The target was Immunity protein 53, a bacterial protein, of which the sequence used here may be a single domain. Its site spread across several strands, the neighbouring loops and a short helical stretch, mixing acidic and amide side chains with aromatic and aliphatic ones.

Target sequence: MNKKWETYNPQWIVDIAKEQIPDKPEIIAALSKCIKAKIESRAYIYFVNGDNPNEPNSEWQFEENIMLEDKKNGTIVLDVLKENKIGGVEFLKYLK

Starting design, a minibinder of 69 residues: SDKIKGKMFGRVELENIVEDALLNGEDPAEAADEIMSKYELTPDQVKENRSKVKVLTKKLKREIAKAAQ

Backbone model:
Amino acid sequence: MNKKWETYNPQWIVDIAKEQIPDKPEIIAALSKCIKAKIESRAYIYFVNGDNPNEPNSEWQFEENIMLEDKKNGTIVLDVLKENKIGGVEFLKYLK
Amino acid sequence: SDKIKGKMFGRVELENIVEDALLNGEDPAEAADEIMSKYELTPDQVKENRSKVKVLTKKLKREIAKAAQ
């Protein structure tokens, strides 16, 4: 089955970020804009095309990871990209 | 070969590197840097992989601590 881009509601992540990283309002604002997603698996959701990561013309230009703790989903990791974009969310409990 | 350089170094490899380093009492960051030096990676690819090593190290240390309960 091919995964495709679909409408997404990022509010659950925004709420977590407001609680845990209120000192990073730019990340919270960027999360609010993640209204289209590609659910790659139960372990990963893309908000930005991840093809050819970190190559000169790629949309995926890595900046940092931010770890958040969710009561329902456990530890999640934001893949933060340059230019204040959120690349995706990893669900650590499903890796491996 | 070109396939190995571009496609074979990913998250599964990083997780294995970190796990092996922790089991051997080695620094996962140093272990990952050494293995990455054998691949044709850009600086930004190295930066992302280093960040993932830090995350995986925290994850695996927590799993080891939980298993020791």

The binder's third helix supplied most of the starting interface, running from the target's Asn54, Trp60 and Phe62 across to its Met67, Val77 and Leu92. From the first helix, binder Arg11 and Glu15 reached the end of the target chain, at Glu90, Leu95 and Lys96. Each candidate was made from the working design, the best one up to that point, and ranked against it. All structures and binding effects came from computation rather than experiment.

The first candidate combined Arg11 to Met with Ser51 to Thr and was a poorer predicted binder. Binder Arg11 had formed a salt bridge with the target's Glu90 and rested against Leu95, while Ser51, in the third helix, had touched the target's Phe62 and hydrogen-bonded to Asn65. Methionine could not have kept the salt bridge, but the candidate had no reliable placement on the target, and neither mutation could be singled out.

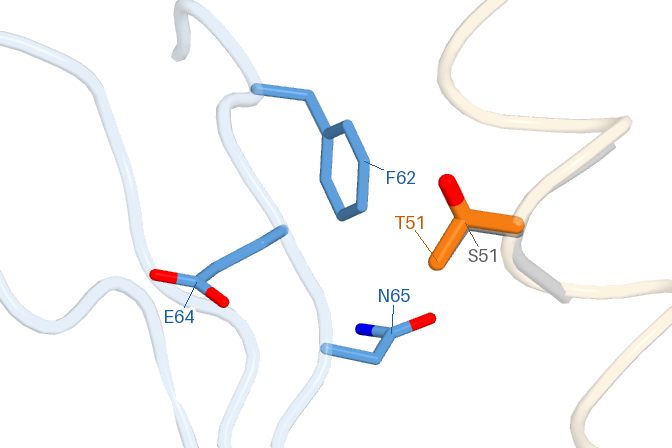
Ser51 to Thr, overlaid on the earlier pose, with the old side chain in gray, the new one in orange and target Phe62, Glu64 and Asn65 in blue. In every panel, a dashed line is a polar contact in that particular model; some don't hold up in repeat predictions, and the text doesn't count them.

Lys59 to Arg, further along the third helix, gave a predicted loss. The lysine had lain against the target's Leu92. Because the charge was preserved, the broader, polar guanidinium group may have suited that hydrophobic neighbour less well, although the modelled complex was too uncertain to show this.

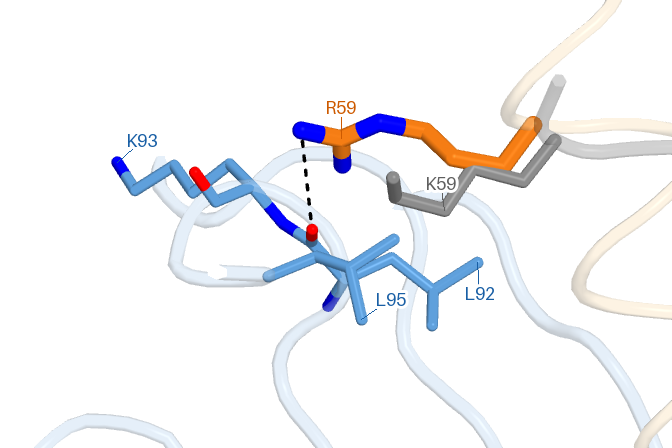
Lys59 to Arg beside target Leu92, Lys93 and Leu95.

Changing Asp44 to Lys, early in the same helix, also made a poorer predicted binder. The aspartate had touched the target's Asn54 and formed a salt bridge with Lys82. No dependable pose emerged, but reversing the charge plausibly turned an attraction into a repulsion.

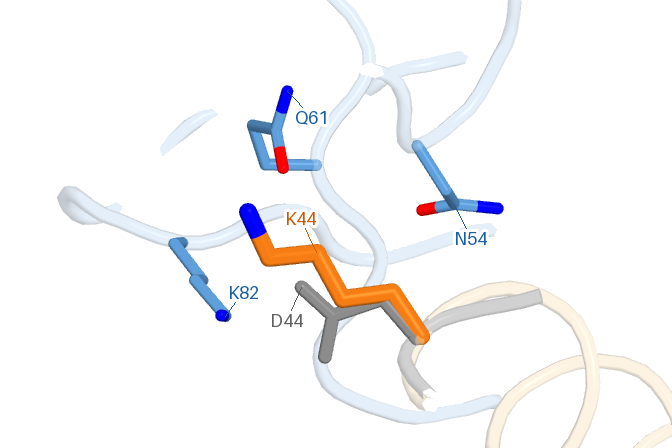
Asp44 to Lys, overlaid on the earlier pose, with target Asn54, Gln61 and Lys82.

Arg11 to Asn together with Glu48 to Asp brought a predicted loss. Binder Glu48, in the third helix, had hydrogen-bonded to the target's Asn54 and Trp60 while lying against Phe62. Both mutations shortened an interface side chain, and the first also removed the charge that paired with target Glu90. Either could have been responsible, and the new contacts could not be established.

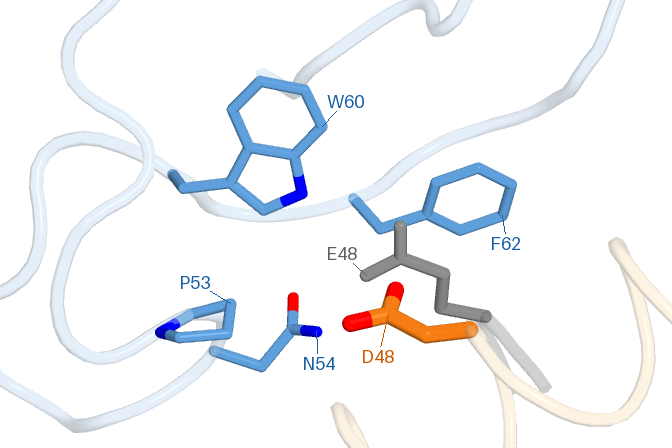
Glu48 to Asp, overlaid on the earlier pose, with target Pro53, Asn54, Trp60 and Phe62.

With Glu48 to Trp alone, the candidate was a poorer predicted binder and could not be placed with confidence. An indole is much bulkier than a carboxylate and lacks its hydrogen-bond-accepting oxygens, so it probably could not replace the bonds to the target's Asn54 and Trp60.

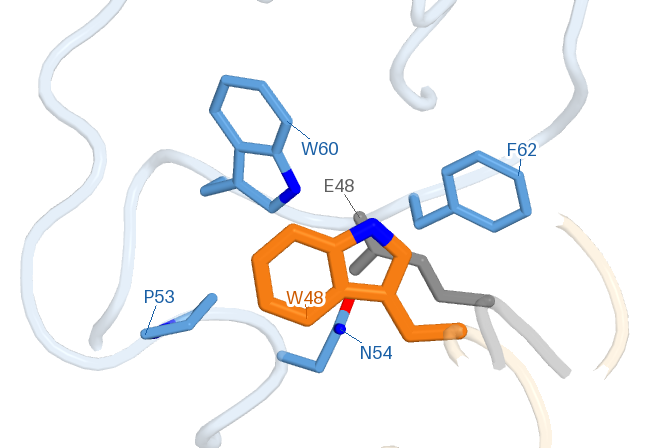
Glu48 to Trp among target Pro53, Asn54, Trp60 and Phe62.

Pairing Asn24 to Lys with Glu48 to Asp produced a predicted loss and left the binding geometry unresolved. Binder Asn24, in the first helix, had made no lasting contact with the target. Suspicion therefore fell on the aspartate, which kept glutamate's charge with one methylene less reach, although an indirect effect of Lys24 was not excluded.

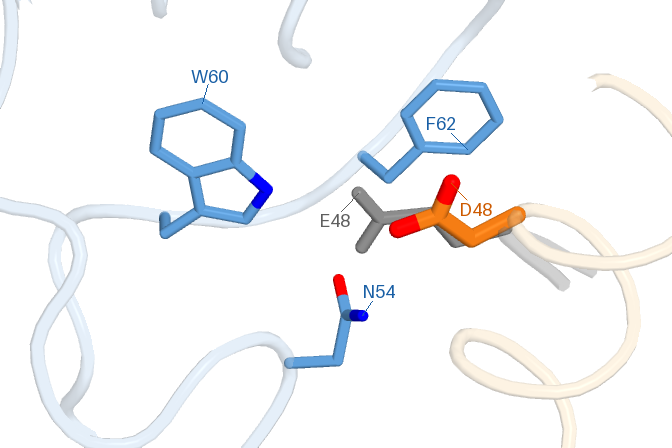
Glu48 to Asp with target Asn54, Trp60 and Phe62.

Ser51 to Arg yielded a poorer predicted binder. The small serine had fitted against the target's Phe62 and bonded to Asn65. No trustworthy arrangement was obtained for the far longer arginine, so the cause remained open.

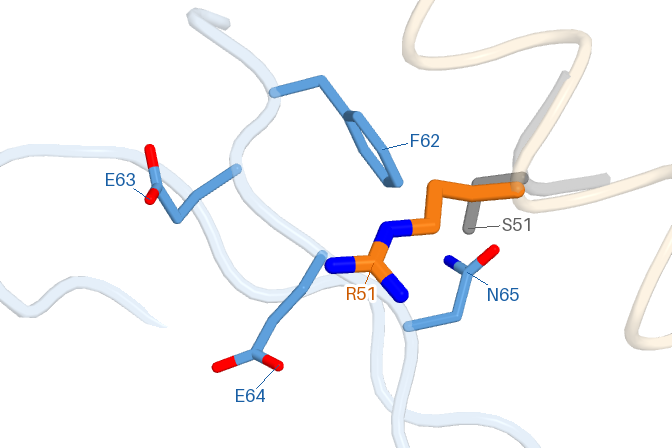
Ser51 to Arg alongside target Phe62, Glu63, Glu64 and Asn65.

Glu48 to Leu was a predicted loss, again without a reliable pose. Leucine removed a negative charge that had sat near the target's Asp79 and offered a hydrophobic surface to Phe62, but it could form no side-chain hydrogen bonds. The bonds to target Asn54 and Trp60 seemed to be worth more than relief from the like charge. The starting sequence was still the working design.

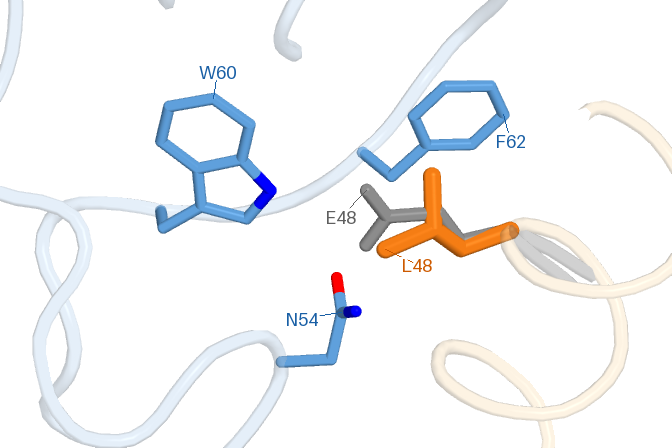
Glu48 to Leu, overlaid on the earlier pose, with target Asn54, Trp60 and Phe62.

Glu15 to Arg, in the first helix, made a far better predicted binder. The glutamate had touched the target's Lys96 and formed a salt bridge with it. Arginine gave up that bridge but lay along both Leu95 and Lys96 and hydrogen-bonded to the Lys96 backbone, while binder Arg11 settled against target Glu90. An exposed salt bridge often contributes little because water competes for both charges, so broader packing and a backbone bond may have outweighed it. This candidate became the working design.

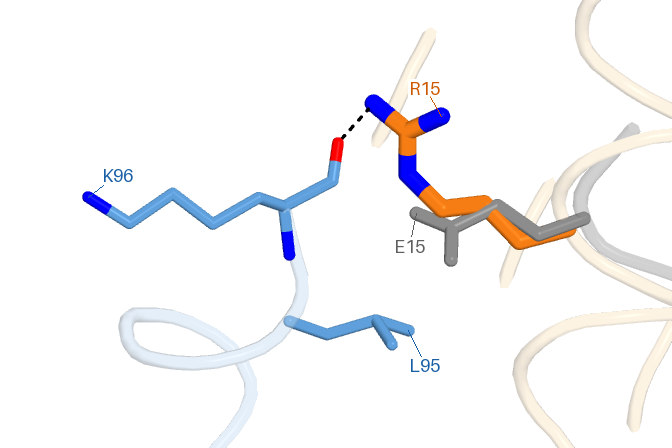
Glu15 to Arg beside target Leu95 and Lys96.

At the same position, Arg15 to Val caused a large predicted loss. Valine still touched the target's Leu95 but no longer reached Lys96. Elsewhere, binder Lys47 lost its packing against target Glu63 and binder Val55 against target Val77, although the backbone of binder Lys52 gained a hydrogen bond to target Asn65. Position 15 appeared to need length and a hydrogen-bond donor, and arginine stayed.

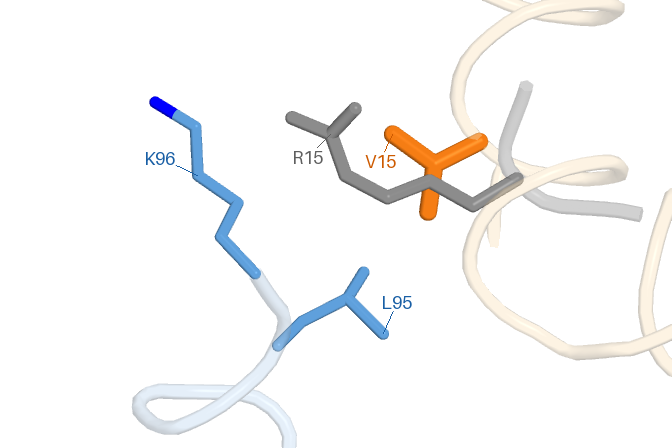
Arg15 to Val beside target Leu95 and Lys96.

Lys59 to Tyr brought a large predicted gain. Where lysine had touched the target's Leu92 and Leu95, tyrosine rested on Thr75 and Leu92, and its flat ring probably covered their nonpolar surfaces better than a flexible, charged chain. The first helix also adjusted: Arg11 gained a salt bridge with target Asp79, Val12 met target Lys96, and Arg15 moved its hydrogen bond from the backbone of target Lys96 to that of Leu95. Binder Val55 lost contact with target Asn65. Tyr59 joined Arg15 in the working design.

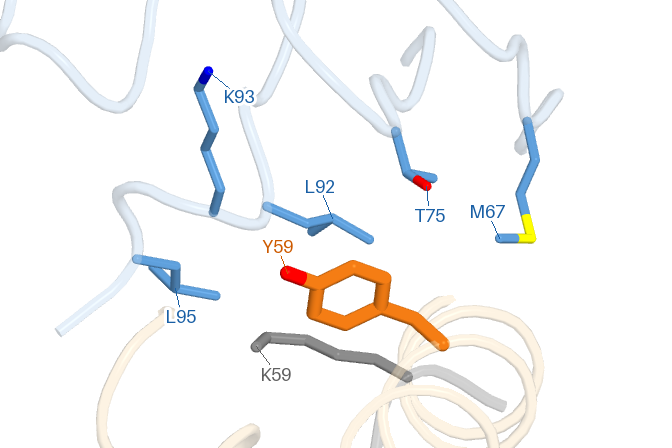
Lys59 to Tyr with target Met67, Thr75, Leu92, Lys93 and Leu95.

Arg62 to Glu, late in the third helix, left predicted binding about the same. The arginine had formed a salt bridge with the target's Glu69 and a hydrogen bond to Thr75, whereas glutamate found no stable partner. Those peripheral interactions may have added little, or a new bond from binder Lys47 to the backbone of target Glu63 may have compensated. Arg62 was retained.

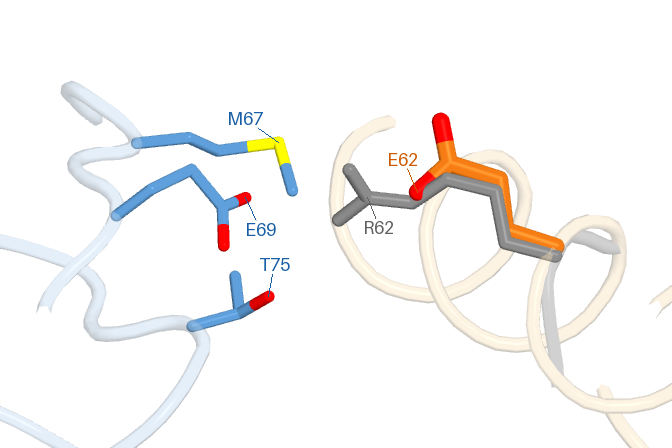
Arg62 to Glu near target Met67, Glu69 and Thr75.

Lys47 to Arg, also in the third helix, was neither a predicted gain nor a loss. Lysine had lain against the target's Phe62 and Glu63 and paired with the latter's charge. Arginine stayed on Phe62 and hydrogen-bonded to the backbone of both residues, but lost the salt bridge and approached the like charge of target Lys82. The effects may have cancelled, and the mutation was not kept.

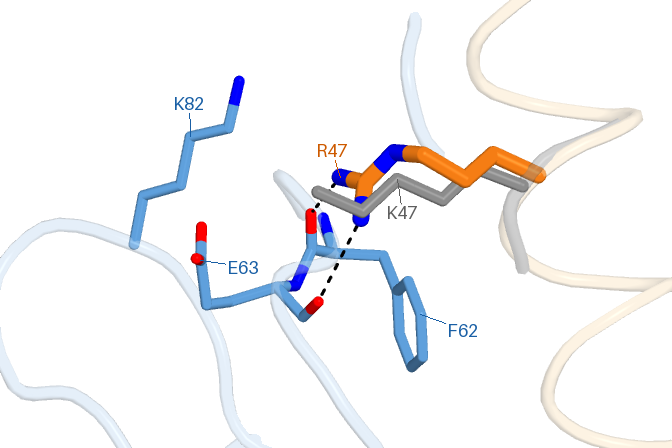
Lys47 to Arg with target Phe62, Glu63 and Lys82.

Changing Lys47 to Met made no appreciable difference to predicted binding. Methionine preserved only the contact with the target's Phe62, which suggested that the salt bridge to Glu63 was dispensable. Lysine, arginine and methionine all offered a long chain to the aromatic ring, and the working design kept lysine.

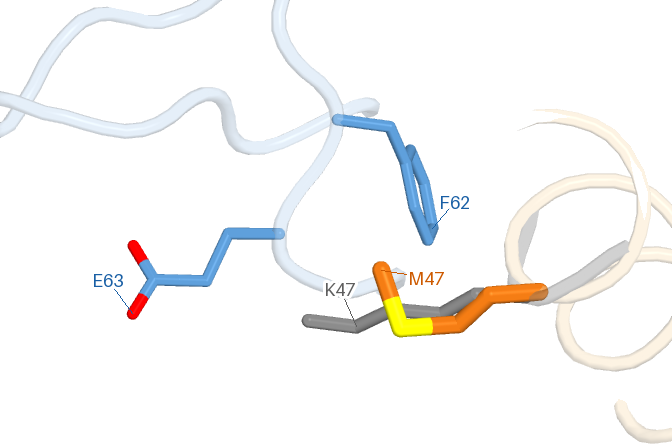
Lys47 to Met with target Phe62 and Glu63.

A candidate carrying Phe9 to Val and Asp44 to Asn was a better predicted binder. Position 9, in a binder loop, had no persistent target contact before or after. At position 44, asparagine gave up the salt bridge to target Lys82, stayed against Asn54, and hydrogen-bonded to both Asn54 and the Phe62 backbone. Binder Arg11 lost its bridge to target Asp79. An amide, able to donate as well as accept hydrogen bonds, may have suited this polar patch, but the gain could not be assigned to either mutation. Both were carried forward.

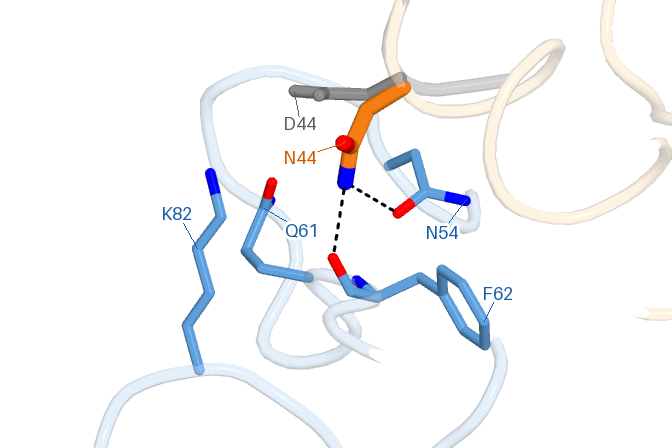
Asp44 to Asn among target Asn54, Gln61, Phe62 and Lys82.

Asn44 to Thr left predicted binding essentially level. Threonine touched the target's Asn54 but made neither of asparagine's hydrogen bonds, which cast doubt on those bonds as the source of the preceding gain. Asn44 remained in the working design.

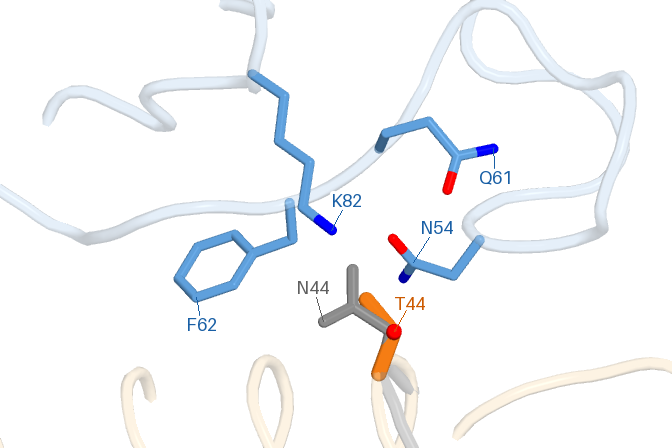
Asn44 to Thr among target Asn54, Gln61, Phe62 and Lys82.

Ser51 to Arg combined with Tyr59 to Phe gave a comparable predicted binder, and neither mutation was adopted. Phenylalanine kept the contacts with the target's Thr75 and Leu92, suggesting that the ring mattered more than the hydroxyl. Arg51 lay against target Phe62 and Asn65 and extended serine's hydrogen bonding with Asn65 to the backbones, while binder Val55 lost contact with target Val77. Arginine at 51 had been a predicted loss in the starting design, so its effect apparently depended on the rest of the binder.

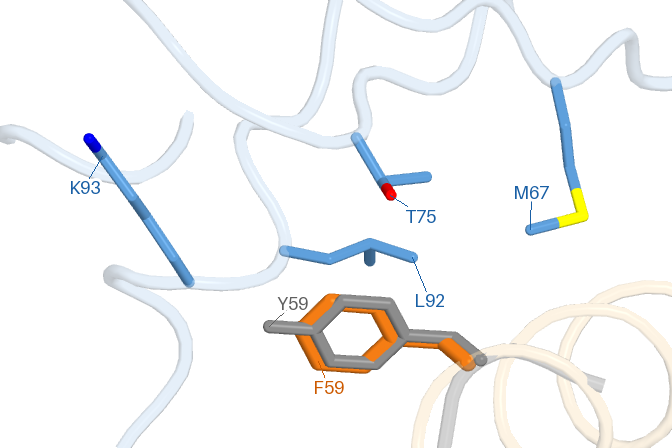
Tyr59 to Phe with target Met67, Thr75, Leu92 and Lys93.

Val12 to Glu with Glu48 to Val made a far poorer predicted binder. Position 12 touched the target's Lys96 with either side chain. Val48 kept the contact with target Phe62 but lost the hydrogen bonds to Asn54 and Trp60. That was the likelier cause, given the other replacements of Glu48, although the two mutations were not separated.

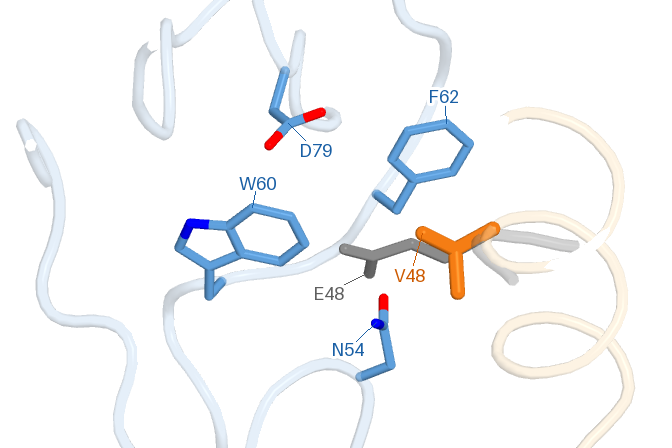
Glu48 to Val with target Asn54, Trp60, Phe62 and Asp79.

The best design of the series thus carried Phe9 to Val, Glu15 to Arg, Asp44 to Asn and Lys59 to Tyr. It was a far better predicted binder than the start, with a confidently modelled interface.

Final sequence: SDKIKGKMVGRVELRNIVEDALLNGEDPAEAADEIMSKYELTPNQVKENRSKVKVLTKYLKREIAKAAQ

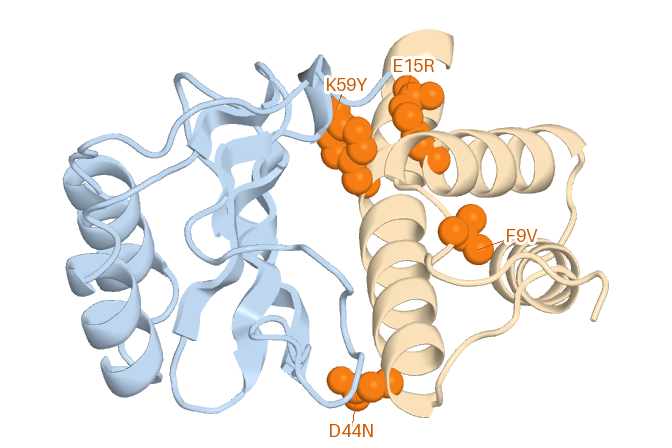
The whole final complex, with the target in pale blue, the binder in pale orange and the side chains that differ from the start as orange spheres.

Against this target, the predictions most clearly favored three features of the binder: a long hydrogen-bond donor, arginine, at position 15 to meet the target's Leu95 and Lys96; an aromatic ring at 59 to cover its Thr75 and Leu92; and glutamate at 48 to bond with its Asn54 and Trp60. At binder position 44, neutral polar asparagine and threonine served about equally. Arg11, paired with target Glu90, seemed worth keeping, though it was only ever changed alongside another residue. Binder Gln45, Ser51 and Lys52 supplied further polar contacts, and Val55 and Lys58 covered target Met67, but of these only Ser51 was varied.

Charge mattered little at binder positions 47 and 62, where salt bridges could be given up without predicted cost. The predictions disfavored a shorter or hydrophobic side chain at 48, valine or glutamate at 15, a positive charge at 59 and lysine at 44, and they tolerated arginine at 51 only when the binder had changed elsewhere.